The target is a Penicillium protein annotated as containing the N-terminal domain of azaphilone pigments biosynthesis cluster protein L, and the sequence used may be just one domain of it. The site is almost entirely helical, mixing small and aliphatic side chains with charged and polar ones. All structures and outcomes here are computed, and none is measured.

Target sequence: MADPLSIAARVAGLLSLGIQVTQSLTEFYSSVKDQATDVFNIVRNLEDLLSIFRTLHVAIQERRSRPGEQELHQTVNTAVQNCKTIIKELQDECLKFQKGQTTGF

The binder is a nanobody, numbered sequentially along its chain, and starts as: EVQLLESGGGLVQPGGSLRLSCAASGRTFSIVAMAWFRQAPGKERELVSEIIPPDDTYYADSVKGRFTISRDNSKNTLYLQMNSLKPEDTAVYYCNAFSSDWEGDESYWGQGTLVTVSS

The predicted pose of the binder on its target:
């Protein structure tokens, strides 16, 4: 069972990772002209997702714990883990490009 | 694991200023966000301000314009500059760090530093 601060910690981790990946992708498309459009769309979608989670992060930290919110907390935790997995895959691809390795998205 | 040590609390008159510090040690590379919370006697702990590197900051409405959060990455130290202090700012202030790595996400707390705003 996760309390609001434990959930806030999970969302903070997602936000930190997402911010780093967004910055890496932005630097990438500034230097790689052939793939700029695809990377730009990924960055835009990622920024939208992070905006949602930032709003959630603040709301969770400002809310009082209430009995009966356990299902909401579980749903948020699952969504965070799923998004974190996808963003970590994006981070791995960004690192390969920064090292000059040829990889696909 | 992360250890947090707050300092800088004390007694100050209304309108005065204090600067709180929070030194982080241990596995500091896993810290993804740091925050200040406060707890007045008989009340729940509340979020005052948070920073997610590089520059994402948050302030509670009650402290906007009066408090400034900052971090010195070279010293792993979090600061809270508190200006124009009011009696309602009286509380124990806690440093909080959110840690994230491949094996889990955790929240760590310091022991707190007391701020008293009183004539």
């Amino acid at each position: 069972m996760a309390d609001p601060l434990s959930i806030a910690a999970r969302v903070a981790g997602l936000l930190s990772l997402g911010i780093q990946v967004t910055q890496s992708l932005t630097e990438f498309y500034s230097s790689v002209k052939d793939q700029a459009t695809d990377v730009f769309n990924i960055v835009r979608n990622l920024e939208d997702l992070l905006s949602i989670f930032r709003t959630l992060h603040v709301a969770i930290q400002e809310r009082r714990s209430r009995p009966g919110e356990q299902e909401l907390h579980q749903t948020v935790n699952t969504a965070v883990q799923n998004c974190k997995t996808i963003i970590k895959e994006l981070q791995d691809e960004c690192l390969k490009f920064q090292k000059g390795q040829t990889t696909g998205f | 694991e992360v250890q947090l040590l707050e300092s800088g609390g004390g007694l100050v008159q209304p309108g005065g200023s204090l600067r709180l510090s929070c030194a982080a040690s241990g596995r500091t590379f896993s810290i993804v966000a740091m925050a200040w919370f406060r707890q007045a006697p008989g009340k729940e702990r509340e979020l005052v301000s948070e920073i997610i590197p590089p520059d994402d900051t948050y302030y509670a409405d009650s402290v906007k314009g009066r408090f400034t959060i900052s971090r010195d990455n070279s010293k792993n130290t979090l600061y809270l500059q508190m200006n124009s202090l009011k009696p309602e700012d009286t509380a124990v202030y806690y440093c909080n760090a959110f840690s994230s790595d491949w094996e889990g996400d955790e929240s760590y707390w310091g022991q707190g530093t007391l701020v008293t705003v009183s004539s």

Step 1 is S100N in the binder's CDR3, where the serine only grazes target G13 and K84. Predicted affinity holds about level, so the starting design remains the running best. The asparagine hydrogen-bonds to the backbone of target A9, but binder D105 loses its salt bridge to K84, and the changes may cancel.

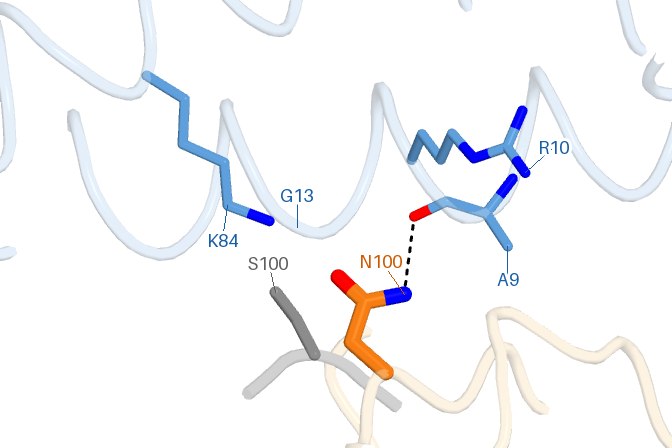
S100N near target A9, R10, G13 and K84, with the old side chain gray, the new one orange and target residues blue. The close-ups each come from a single predicted structure, whose polar contacts are dashed; the text goes by what most predictions agree on, which may be fewer bonds.

Step 2, F98L, replaces a CDR3 ring lying against target A8, A9 and A12. The variant is predicted to bind more tightly and becomes the running best. Leucine keeps A8 and A9, while binder I52 gains A12 and R54 and the P53 backbone hydrogen-bonds to target S16. Some contacts go, including binder Y58's hydrogen bond to E62. A smaller hydrophobe plausibly lets CDR2 settle against the helix.

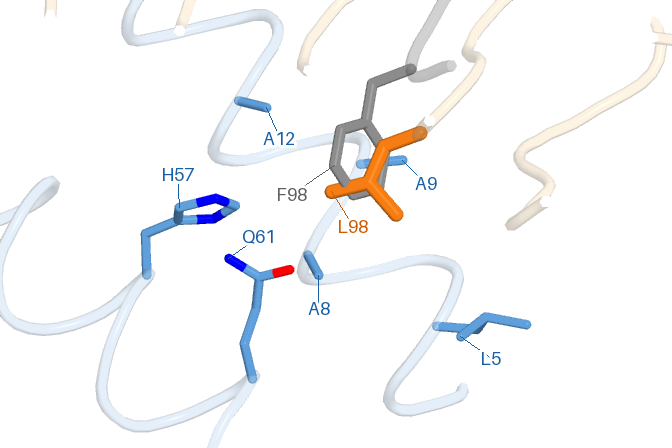
F98L with target L5, A8, A9, A12, H57 and Q61.

Step 3 makes V32R in CDR1, where valine rests on target A9, A12 and G13. Predicted affinity falls. The arginine variant cannot be placed reliably, but this patch of alanines and glycine probably offers neither room for a long side chain nor a partner for its charge.

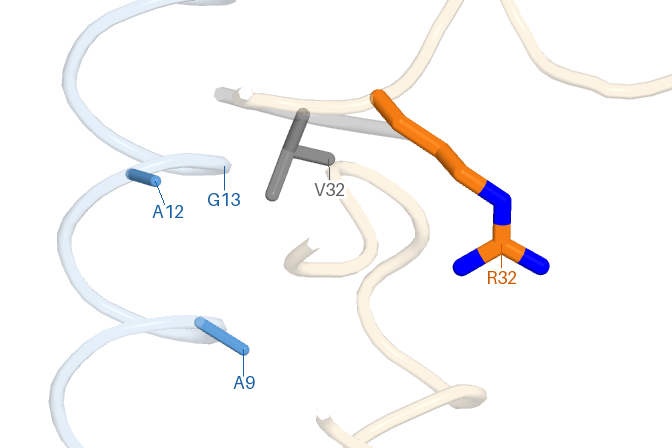
V32R with target A9, A12 and G13.

Step 4 combines E50W and S100M. In CDR2, E50 forms a salt bridge with target R54 and hydrogen bonds with H57 and Q61, whereas S100 just brushes A9. The pair scores far below the running best, with no dependable binding mode. Burying that polar network under an indole is the likelier cause, though neither mutation is tested alone.

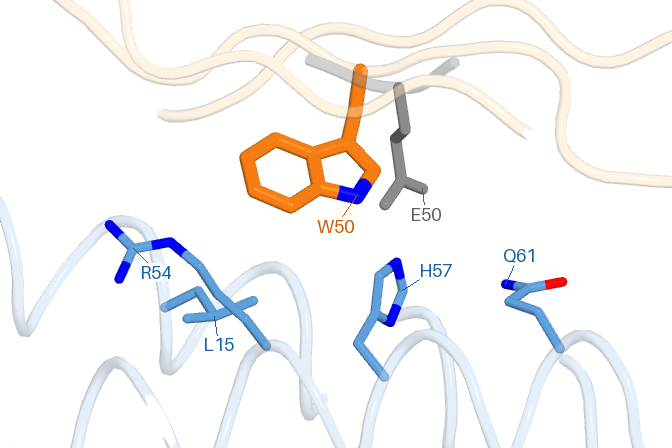
E50W with target L15, R54, H57 and Q61.

In step 5, S99W changes a CDR3 serine that scarcely reaches target A9. The variant scores level with the running best and is not kept. Tryptophan makes the same marginal contact, suggesting that this side chain points away from the interface.

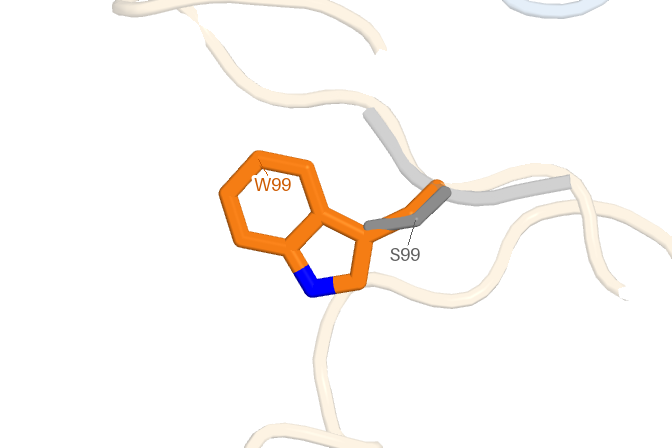
S99W, with no target residue close enough to be drawn.

Step 6 pairs D56R with D105S. Binder D56 lies against target I19 and salt-bridges R54; D105 hydrogen-bonds to S6, contacts A9 and salt-bridges R10. Predicted affinity falls steeply, and the pose is uncertain. Both acids are gone and a positive charge would now face R54, but the cost cannot be divided between the mutations.

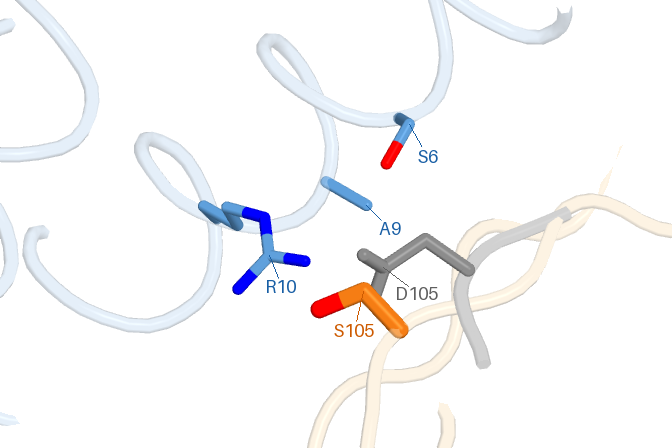
D105S with target S6, A9 and R10.

Step 7, D55N, removes the charge from a CDR2 aspartate hydrogen-bonded to target Q23. Predicted binding is essentially unchanged, and the running best stands. The asparagine holds no lasting contact, so that hydrogen bond appears to be worth little.

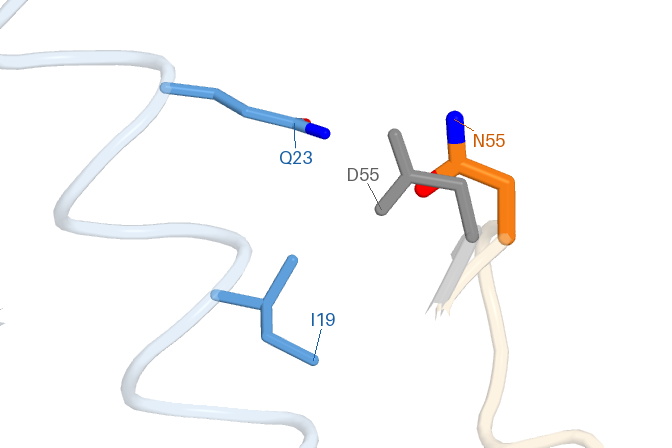
D55N with target I19 and Q23.

Step 8 tries N96Y at the base of CDR3, where asparagine lightly touches target Q61. It underperforms in silico. No trustworthy pose emerges; crowding by the larger ring is possible, but the contacts do not explain the result.

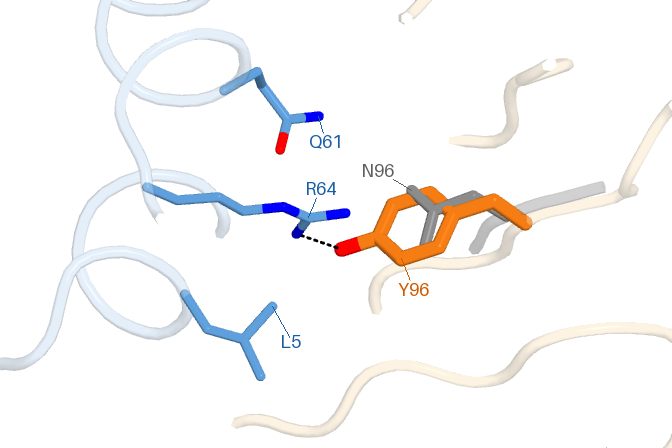
N96Y with target L5, Q61 and R64.

Step 9 is Y58D, at a CDR2 tyrosine that leans on target V58. The variant is predicted to bind much more weakly, and its placement is unresolved. Aspartate presumably cannot cover the valine, and it would bring a negative charge near target E62.

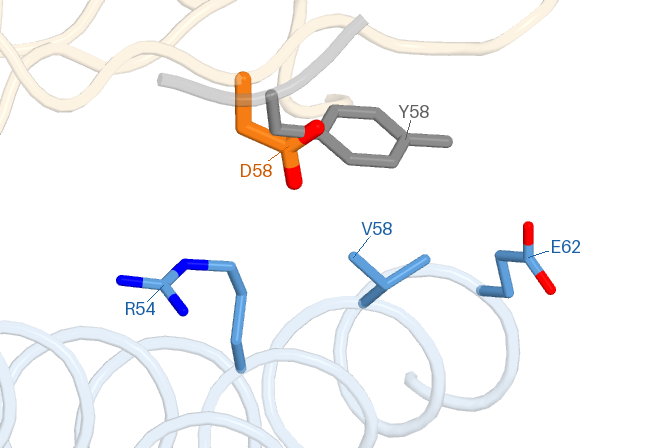
Y58D with target R54, V58 and E62.

Step 10 brings L98N and S107G together in CDR3. L98 covers target A8 and A9, and S107 sits against L5. This variant scores far below the running best and yields no convincing complex. A polar amide suits the alanine patch poorly, and glycine gives up a side chain beside L5, so either could be responsible.

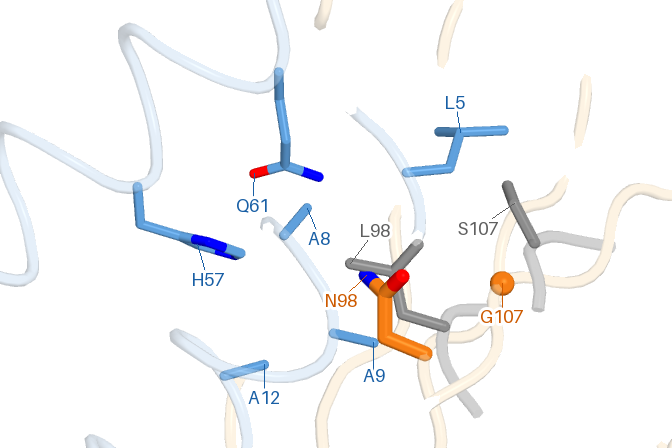
L98N and S107G with target L5, A8, A9, A12, H57 and Q61.

Step 11 makes S107R alone, at the same serine next to target L5. Predicted affinity drops sharply. Without a reliable pose the reason is tentative, but a long, charged side chain probably fits badly beside that leucine.

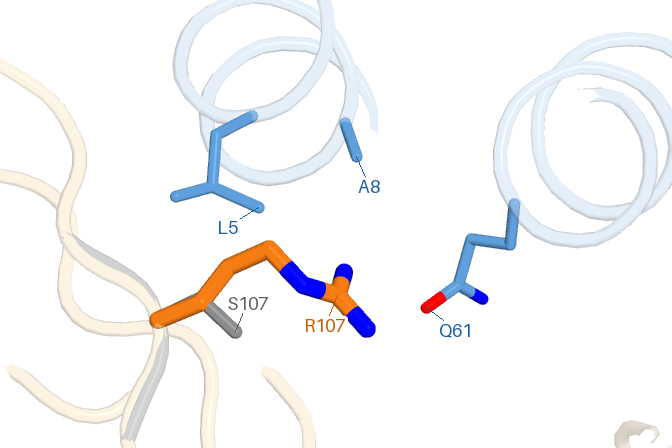
S107R laid onto the earlier design's pose, with target L5, A8 and Q61.

Step 12, D56Y with D105F, puts aromatic rings in place of the aspartates that pair with target R54 and R10. The design underperforms badly in silico, and no pose is well supported. As in step 6, both salt bridges are removed at once, so neither position can be singled out, and the added bulk may also matter.

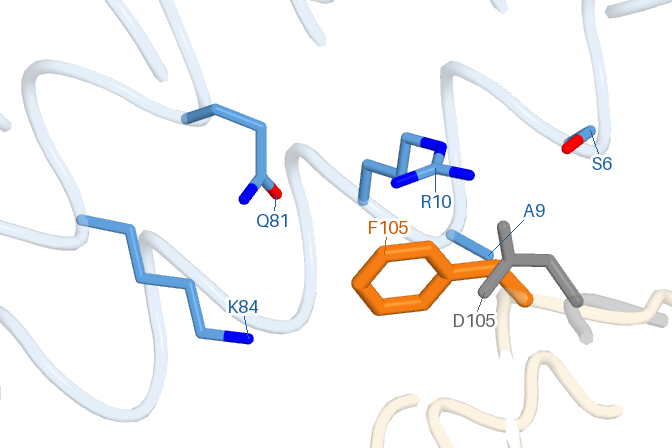
D105F with target S6, A9, R10, Q81 and K84.

Step 13 is I52W in CDR2, where isoleucine nestles among target A12, L15, S16 and R54. The variant is predicted to bind far more weakly. It cannot be positioned with confidence, and an indole is likely too large for this enclosed spot.

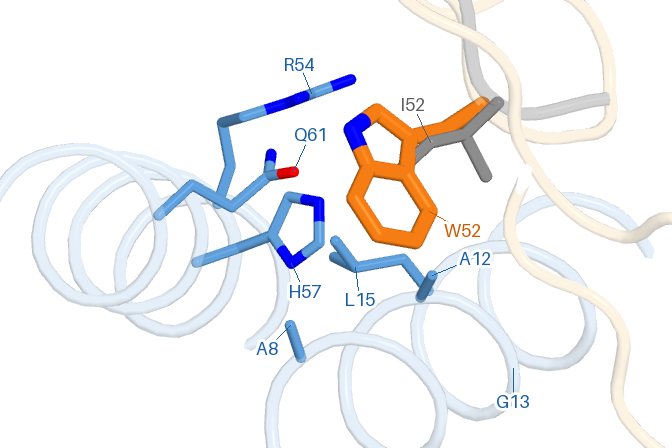
I52W laid onto the earlier design's pose, with target A8, A12, G13, L15, R54, H57 and Q61.

Step 14 changes the same isoleucine with I52L and adds S100P, at the serine that skims target A9. The pair scores below the running best, leaving the binding mode in doubt. Leucine's different branching may fit less well, or proline may distort CDR3.

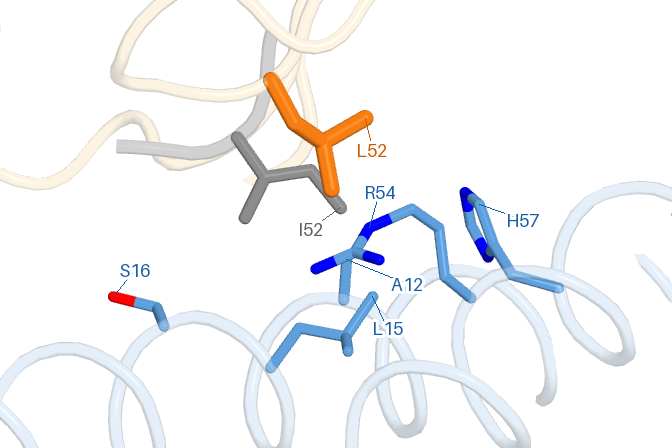
I52L with target A12, L15, S16, R54 and H57.

Step 15, P53I, replaces the CDR2 proline whose backbone hydrogen-bonds to target S16. Predicted affinity rises, and the variant takes over as the running best. The backbone bond survives, and the gains are elsewhere: binder V32 reaches S16, I52 reaches I19 and L98 reaches A12, although D105 no longer rests against S6, nor S107 against L5. Removing the proline's constraint may let the loop seat better.

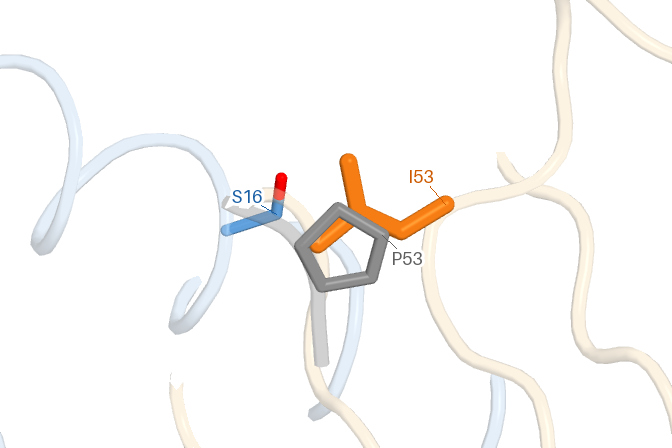
P53I with target S16.

Step 16 combines D55N and D105G. D55 hydrogen-bonds to target Q23, while D105 makes backbone hydrogen bonds with L5 and S6, contacts A9 and salt-bridges R10. The pair outperforms the running best in silico, and both are kept. N55 only grazes I19 and Q23, and G105 retains a backbone bond to S6. Binder D101 and W102 gain backbone hydrogen bonds to target K84, and W102 also lies against it, while I52 and L98 shed some packing.

Glycine may free CDR3 to shift toward K84. The neutral result for D55N in step 7 fits that reading, but it comes from an earlier design, and D105G is never tested alone. The R10 salt bridge looks dispensable here, which points suspicion at position 56 in steps 6 and 12.

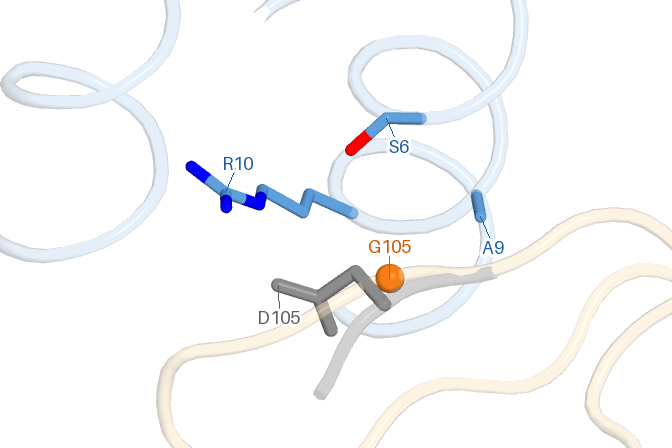
D105G with target S6, A9 and R10.

The best design overall carries F98L, P53I, D55N and D105G. It is predicted to bind far more tightly than the start, with moderate confidence in the modelled interface.

Final sequence: EVQLLESGGGLVQPGGSLRLSCAASGRTFSIVAMAWFRQAPGKERELVSEIIIPNDTYYADSVKGRFTISRDNSKNTLYLQMNSLKPEDTAVYYCNALSSDWEGGESYWGQGTLVTVSS

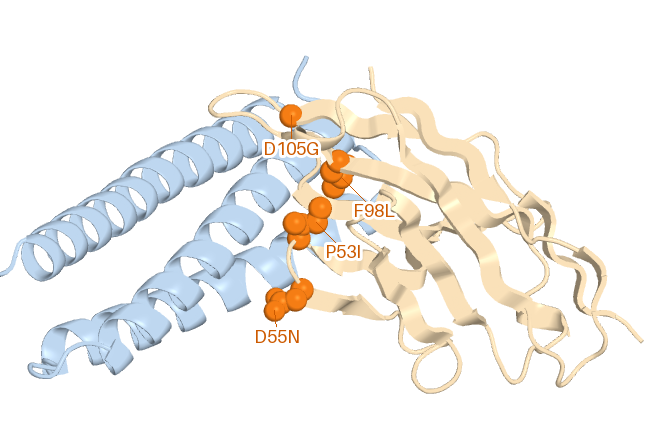
The whole final complex, with the target pale blue, the binder pale orange and side chains that differ from the start as orange spheres.

For this target, the predictions favor compact hydrophobes along the helix running through A8, A9, A12, G13, L15 and S16: valine at binder position 32, isoleucine at 52 and leucine at 98. They favor tyrosine at 58 over target V58 and a small residue at 107 beside L5, which framework W109 also covers. Acids at 50 and 56, facing target R54, H57 and Q61, look worth keeping, although they are only changed in paired mutations. W102 spans target K84, T85 and K88 in the final model but is never varied.

The predicted gains come with a smaller hydrophobe at 98 and probably freer loops, with isoleucine at 53 and glycine at 105, the latter alongside N55. Positions 55, 99 and 100 each accept a substitution with little effect. The changes to avoid are arginine at 32 or 107, large rings at 52 or 96, an acid at 58, and removing both aspartates at 56 and 105 together.